# Reading the interface of a minibinder for a peptidase C39-like protein

The starting design is a helical minibinder of 63 residues, modelled against a peptidase C39-like protein from Tenacibaculum.

Target sequence, possibly a single domain: MKTTEFKAQPYLSKKCGQTCLAMITGKSIEEICKELGKEYYTNIVNDLQAYLEENGYKTLLSNGSFEVKNVPNNSIIRLEKLDESGHFIIKNEIGKIYDPNIGIVEKYMNDTKITHYLNFVKVQKKTTQ

Starting binder sequence: SLEEAVERVLAKAQPQVKENVRKLLEAVRQGKVTPDVKSAIRMLYRANFGPDAAREHLDPLLQ

Backbone model:
């Protein structure tokens, strides 16, 4: 059974979005930063969605208010922290939460506000009949 | 103390993030508690002990 390998973001790096892309694509965080032209902070549309669409993924972006259990597997999730800043995590292919700051999370805290998710599917010839 | 709070976080933190917590602890020991350090400590403390514990026990130490 293959699962996505967890990656922690570098110390105090503010690279949570880049780290999510690294986990999804298998590239290093440094490669992602170079390809985006950004060392920190990412926008879910202009950076994350655009990067995935350019790199062989089909995506669906949803805005709103969501519970983690209702977000599809294979999604980047944008959390709004209490101080208004955004944070990105992944719900992986088997429903586990990968948070670049905290680690692999079994349950996410109830008071965390989810503002977006970005569902992704790799576009490739692959069929199960 | 803040140092003791971060030591408790280090003891509970997952292996994949322990090195970052060690760096936070070193920053606290050196008195280099920047806003970024405070934010990281709060996030990890909340994750390991819950939001109520962080508000009650950690936040006063981060002033």
């Amino acid at each position: 059974m293959k699962t996505t390998e967890f990656k922690a973001q570098p110390y105090l790096s503010k690279k949570c979005g880049q780290t999510c892309l690294a986990m999804i694509t298998g590239k290093s965080i440094e490669e992602i930063c170079k390809e985006l032209g950004k060392e920190y902070y990412t926008n879910i549309v202009n950076d994350l969605q655009a990067y995935l669409e350019e790199n062989g993924y089909k995506t669906l972006l949803s805005n709103g208010s969501f519970e983690v259990k209702n977000v599809p597997n294979n999604s980047i999730i944008r959390l709004e922290k209490l101080d208004e800043s955004g944070h990105f995590i992944i719900k992986n292919e088997i429903g586990k939460i990968y948070d670049p700051n905290i680690g692999i999370v079994e349950k996410y805290m109830n008071d965390t506000k989810i503002t977006h998710y970005l569902n992704f599917v790799k576009v490739q010839k692959k069929t199960t009949q | 103390s803040l140092e003791e709070a971060v030591e408790r976080v280090l003891a509970k933190a997952q292996p994949q993030v322990k090195e970052n917590v060690r760096k936070l602890l070193e920053a606290v020991r050196q008195g280099k508690v920047t806003p970024d350090v405070k934010s990281a400590i709060r996030m990890l403390y909340r994750a390991n002990f819950g939001p109520d514990a962080a508000r009650e026990h950690l936040d006063p130490l981060l002033q």

The binder loop carrying Gln14, Gln16 and Val17 lies against target Phe6 and the strand from Ile102 to Ile104. Helix 2 rests on target Tyr11, helix 3 reaches from target Lys14 past Ile102 to Asp111, and helix 4 touches target Met109.

All structures and outcomes here come from computation, not from experiment. Each variant is compared with the parent sequence, the best design up to that point.

## N20L/A27L

Binder Asn20 hydrogen-bonds to the backbone of target Gln9 and rests on Tyr11, which binder Ala27 only grazes. Applied to this binder, N20L/A27L is predicted to be highly detrimental to binding. No reliable pose emerges. Leucine cannot replace the asparagine's hydrogen bond, which may explain the loss, though either substitution could be responsible.

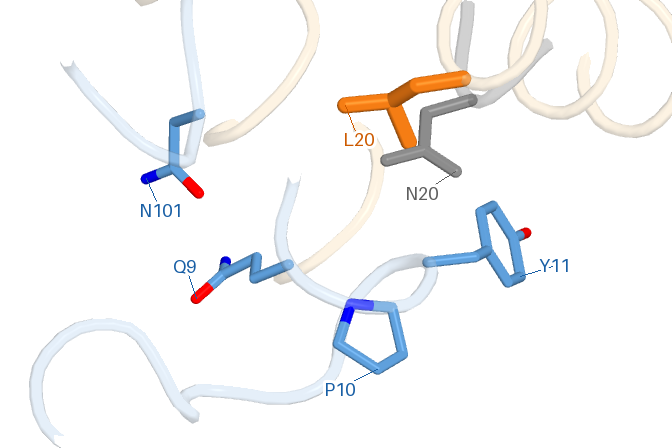
N20L beside target Gln9 and Tyr11, with the old side chain gray, the new one orange and target residues blue. These views use one predicted model apiece and draw its polar contacts as dashes; the text follows the consensus of the predictions, so the two can differ.

## M43Y/L44H

Binder Met43 lies against target Asn101 and Ile102, and binder Leu44 also meets that isoleucine. According to the prediction, the M43Y/L44H variant binds better, and it becomes the parent sequence.

Tyr43 keeps methionine's partners, adds target Lys81, His87 and Asp99, and hydrogen-bonds to Asp99 and Tyr108. Binder His44 stays on target Ile102. A ring tipped with a hydroxyl plausibly suits this partly polar site, although the two substitutions are not separated.

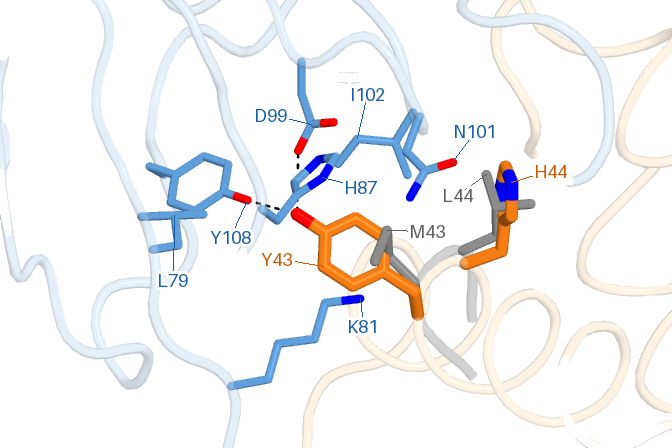
M43Y/L44H among target His87, Asp99, Ile102 and Tyr108.

## V17N/P51A

Binder Val17 sits on target Phe6 and Ile102, while binder Pro51 now just brushes target Asp111. With V17N/P51A built in, the target is expected to find the binder a looser partner. Asn17 gains a hydrogen bond to the backbone of target Gly103 but leaves Phe6, suggesting that the polar bond does not repay the lost hydrophobic contact.

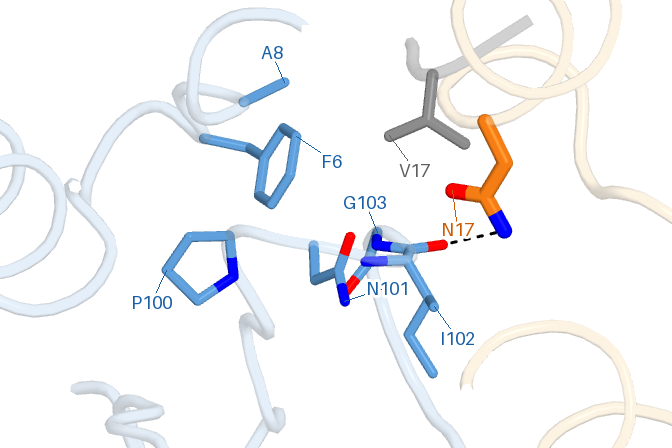
V17N near target Phe6, Ile102 and Gly103.

## L24F/Y43K

Binder Leu24 leans on target Tyr11, and binder Tyr43 occupies the site around target His87 and Asp99. L24F/Y43K is predicted to be very damaging to binding. The complex cannot be placed with confidence, so explanations are tentative: lysine may be repelled by target Lys81, or phenylalanine may crowd Tyr11.

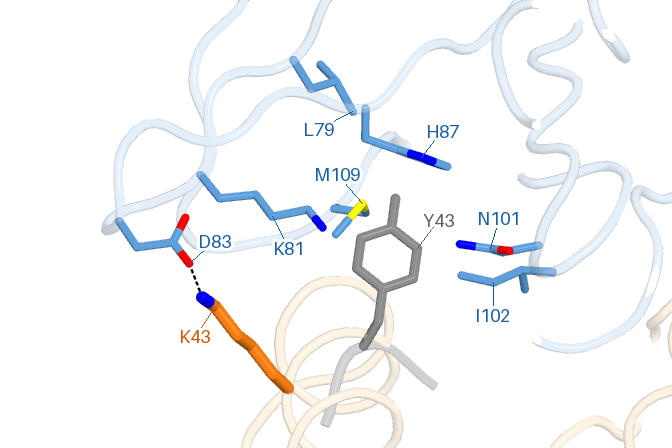
Y43K near target Lys81, Asp83 and His87.

## Q14H/L24D

Binder Gln14 lies along target Gly103 and Ile104, hydrogen-bonding to the latter's backbone, and binder Leu24 contacts target Tyr11. In the prediction, Q14H/L24D binds worse than the parent sequence. His14 touches target Phe6 and Gly103 but loses Ile104, while binder Asp24 hydrogen-bonds to target Tyr11. The missing strand bond and the cost of partly burying a charge may both contribute.

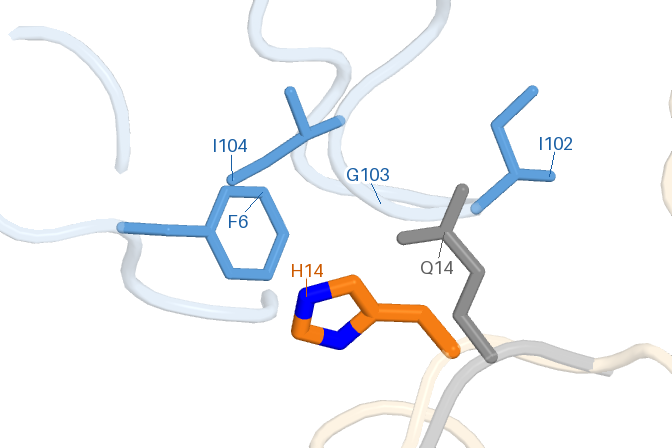
Q14H beside target Phe6, Gly103 and Ile104.

## K23V/Y43Q

Binder Lys23 rests on target Tyr11 and bonds to it through its own backbone, while binder Tyr43 bonds to target Asp99 and Tyr108. K23V/Y43Q is expected to give the target a looser partner. Val23 still touches target Tyr11 but loses the bond, and binder Gln43 makes only a hydrogen bond to target Asn101. An amide probably cannot replace the ring's broad surface.

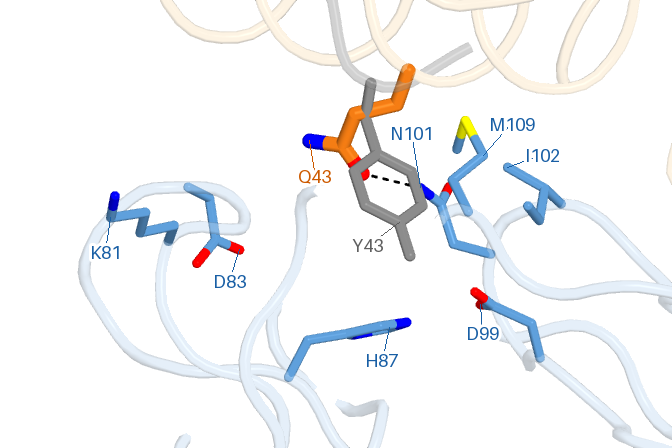
Y43Q among target His87, Asp99 and Asn101.

## Q16A/A47G

Binder Gln16 contacts target Phe6, and binder Ala47 contacts target Ile102. Q16A/A47G is predicted to be about neutral for binding, and it is not kept. Ala16 still reaches target Phe6, while binder Gly47 only skims target Ile102 and Met109. Neither original side chain appears essential in this setting.

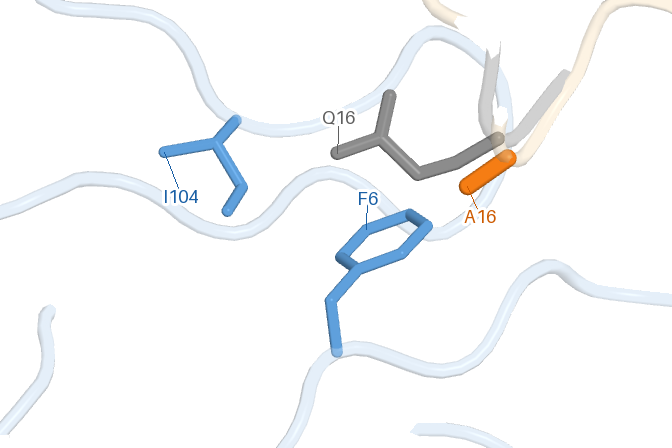
Q16A beside target Phe6 and Ile104.

## Y43H/R46L

Binder Tyr43 spans target Lys81, His87 and Asp99, and binder Arg46 forms a salt bridge with target Asp111. The Y43H/R46L variant is computed to bind worse than the parent sequence. His43 hydrogen-bonds to target Asp99, Asn101 and Tyr108 but loses Lys81, and binder Leu46 hardly reaches the target. The cost may lie in the smaller ring or in giving up the salt bridge for so little.

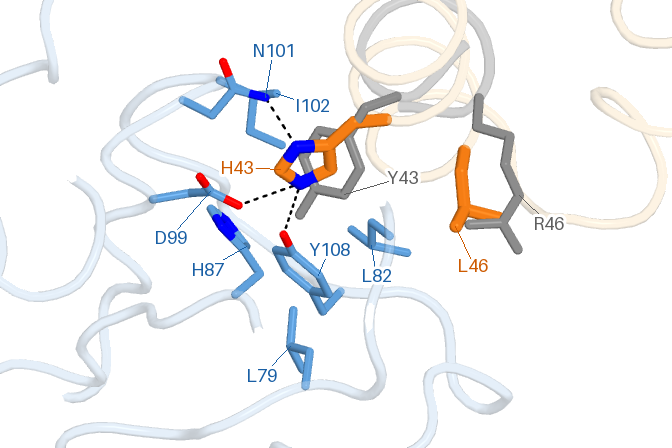
Y43H/R46L with target Leu82, His87, Asp99 and Asn101.

## V9I/R46Q

Binder Val9, in helix 1, has no lasting target contact, while binder Arg46 pairs with target Asp111. With V9I/R46Q engineered in, the target is predicted to find the binder a much tighter partner. Both substitutions join the parent sequence.

Gln46 lies against target Met109 and Asn110 and hydrogen-bonds to both the backbone and side chain of Asn110. Binder Ala47 and Pro51 also settle onto this loop, although binder Tyr43 loses its bond to target Tyr108. The shorter, neutral amide may permit a closer fit than the salt bridge did. Binder Ile9 makes no steady contact, but could help indirectly.

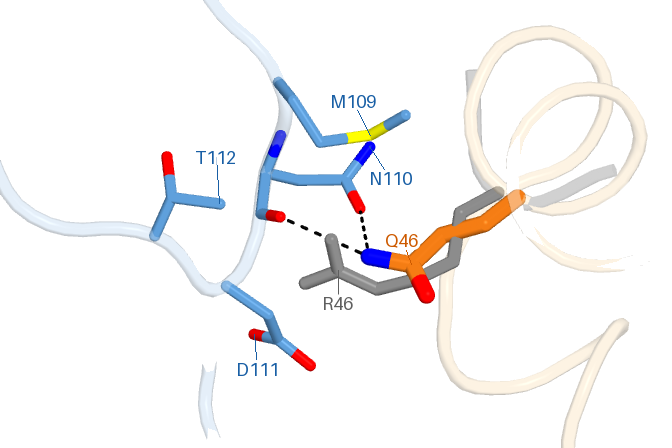
R46Q against target Met109, Asn110 and Asp111.

## Y43M/Q46R

Binder Tyr43 and Gln46 hydrogen-bond to target Asp99 and Asn110, respectively. Restoring the starting residues with Y43M/Q46R is predicted to be strongly detrimental. Met43 touches only target His87 and Asn101. Binder Arg46 regains its salt bridge, but Ala47 and Pro51 lose their new loop contacts, consistent with arginine hindering a close fit.

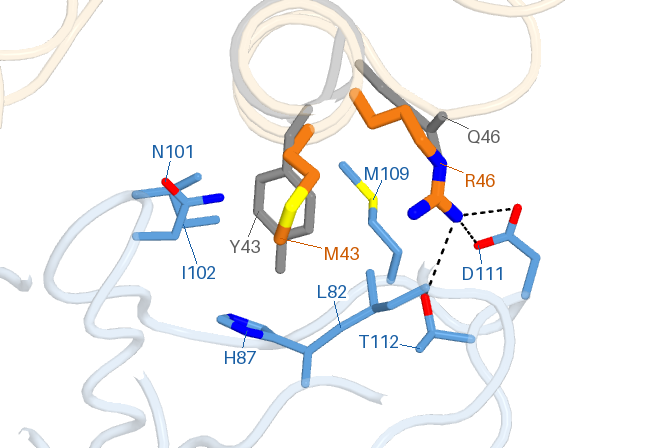
Y43M/Q46R with target His87, Asn101 and Asp111.

## Q46Y/R55K

Binder Gln46 holds target Met109 and Asn110, and binder Arg55, in helix 4, forms a salt bridge with target Asp111. According to the prediction, Q46Y/R55K binds far worse. Tyr46 meets target Leu82 and Met109 and bonds to Asp111 in place of Asn110, while binder Lys55 makes no stable contact. Conserving a charge does not necessarily conserve a salt bridge.

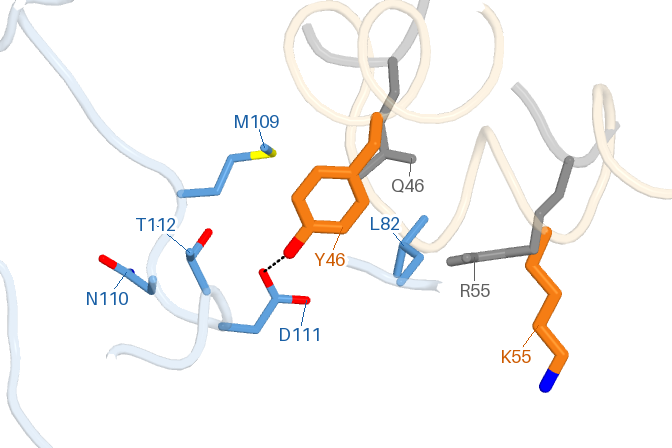
Q46Y/R55K near target Leu82, Met109 and Asp111.

## Q46R/P51I

Binder Gln46 bonds to target Asn110, and binder Pro51 rests on target Asn110 and Asp111. Q46R/P51I is expected to make the binder a much looser partner. Both new residues engage target Asp111 and neither holds Asn110, again suggesting that this ion pair is a poor trade for the amide's hydrogen bonds.

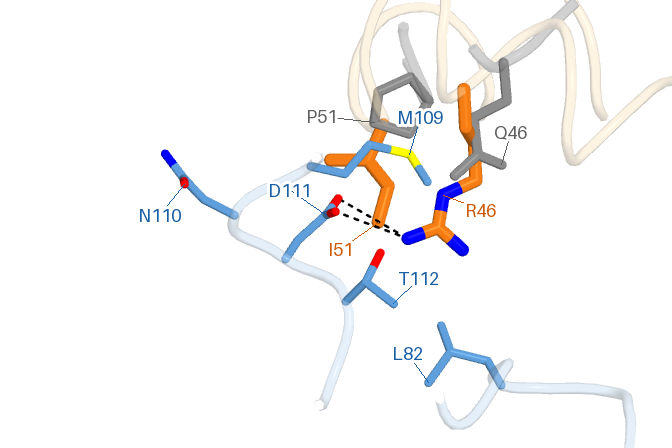
Q46R/P51I beside target Asn110 and Asp111.

## Y43G/P51H

Binder Tyr43 fills the site around target Asp99, and binder Pro51 adjoins target Asn110 and Asp111. Y43G/P51H is predicted to harm binding greatly. His51 hydrogen-bonds to target Asn110, but binder Gly43 merely grazes target Ile102, and binder Gln14, Val17 and Gln46 all shed contacts. Glycine probably leaves the site empty and may also destabilize helix 3.

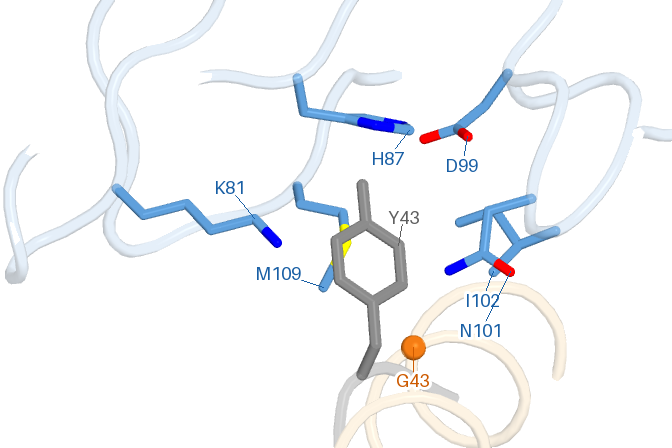
Y43G among target Lys81, His87, Asp99 and Ile102.

## Y43Q/Q46R

Binder Tyr43 and Gln46 share target Met109 and bond to Asp99 and Asn110. The modelled Y43Q/Q46R variant binds far worse than the parent sequence. Gln43 hydrogen-bonds to target Lys81 and Asn101, and binder Arg46 pairs with target Asp111. These polar links apparently cannot make up for the lost packing and original bonds.

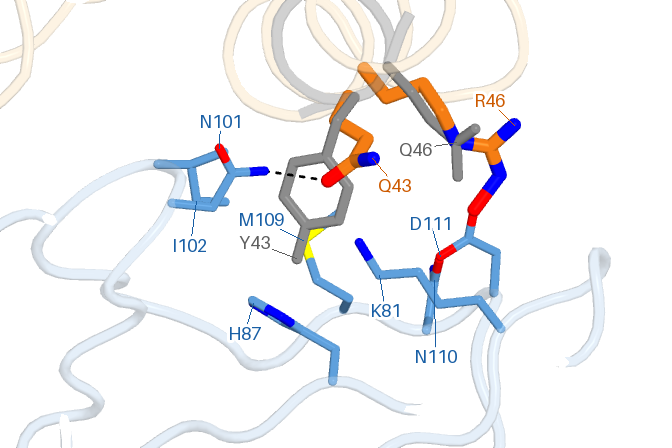
Y43Q/Q46R with target Lys81, Asn101 and Asp111.

## A27I/D36F

Binder Ala27 lightly touches target Tyr11, while binder Asp36 contacts target Leu12 and forms a salt bridge with Lys14. Given A27I/D36F, the target is predicted to find a far looser partner. Phe36 touches the same residues but cannot pair with the charge. Binder Ile27 adds little, and Leu24 slips off target Tyr11, so either substitution may be costly.

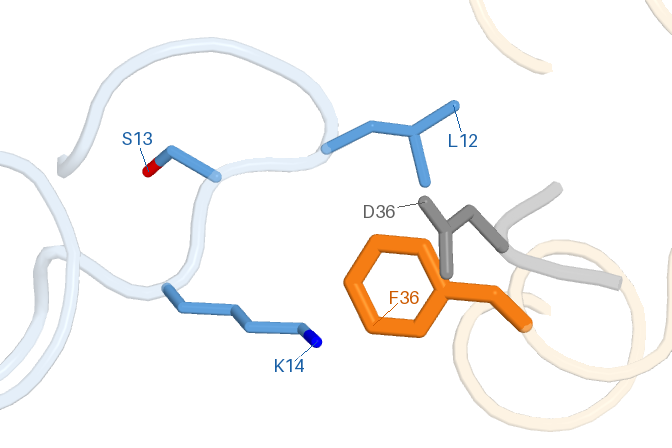
D36F beside target Leu12 and Lys14.

## V37I/G50L

Binder Val37 sits on target Leu12, and binder Gly50, in a loop, brushes target Asn110. V37I/G50L is predicted to be highly detrimental. Ile37 keeps its partner, binder Leu50 has no steady one, and contacts shift as far away as binder Gln14 and Leu24. The local contacts do not explain so large a loss; the turn may need glycine's flexibility.

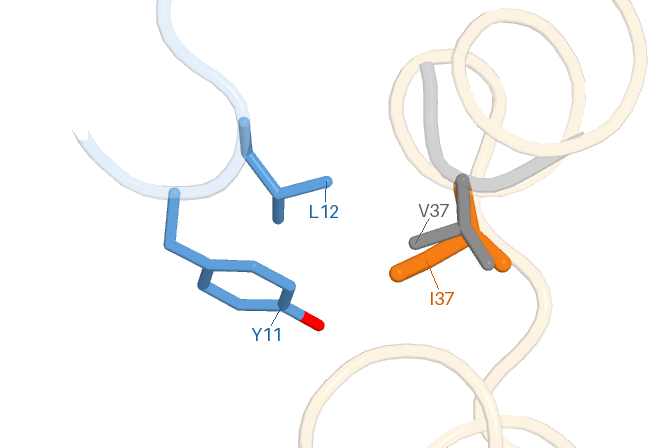
V37I near target Tyr11 and Leu12.

## N20F/V37F

Binder Asn20 bonds to the backbone of target Gln9, and binder Val37 meets target Leu12. The prediction has N20F/V37F binding far worse than the parent sequence. No dependable arrangement is found. Phenylalanine cannot make asparagine's hydrogen bond, and either ring might crowd this target loop.

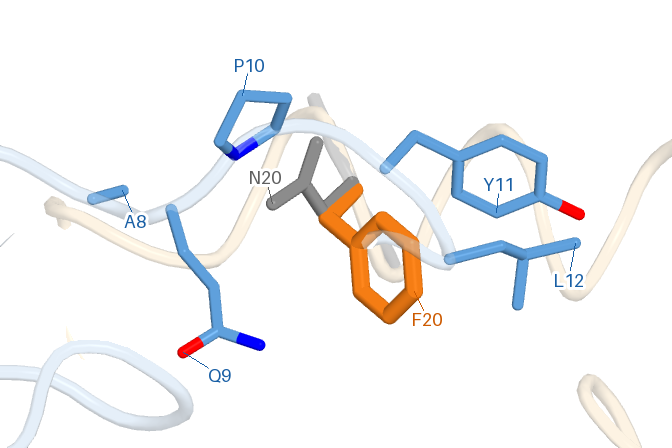
N20F, laid onto the earlier design's pose, near target Gln9, Pro10 and Tyr11.

## What the target wants

The best design carries V9I/M43Y/L44H/R46Q. It is predicted to bind far better than the start, with a confidently modelled interface.

Final binder sequence: SLEEAVERILAKAQPQVKENVRKLLEAVRQGKVTPDVKSAIRYHYQANFGPDAAREHLDPLLQ

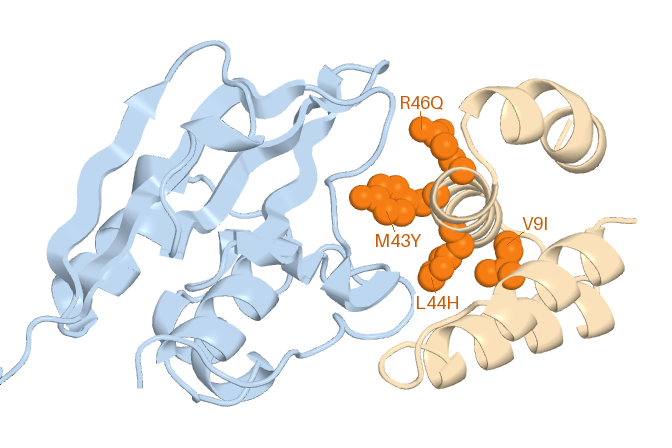
The final complex, with the target pale blue, the binder pale orange and side chains that differ from the start as orange spheres.

The predictions favor tyrosine at binder position 43, covering the site around target His87 and bonding to Asp99, and glutamine at binder position 46, bonding to target Asn110. Because the substitutions come in pairs, these individual preferences remain inferences.

Around that core, the favored binder keeps the amides Gln14 and Asn20 for bonding to target backbone, and the aliphatic Val17, Leu24 and Val37 for target Phe6, Tyr11 and Leu12. Binder Asp36 and Arg55 complement target Lys14 and Asp111, while binder Gly50 and Pro51 lead into helix 4.

The predictions argue against smaller or more flexible residues at binder position 43, against arginine, leucine or tyrosine at 46, and against hydrophobic replacements for the polar contacts at 20 and 36.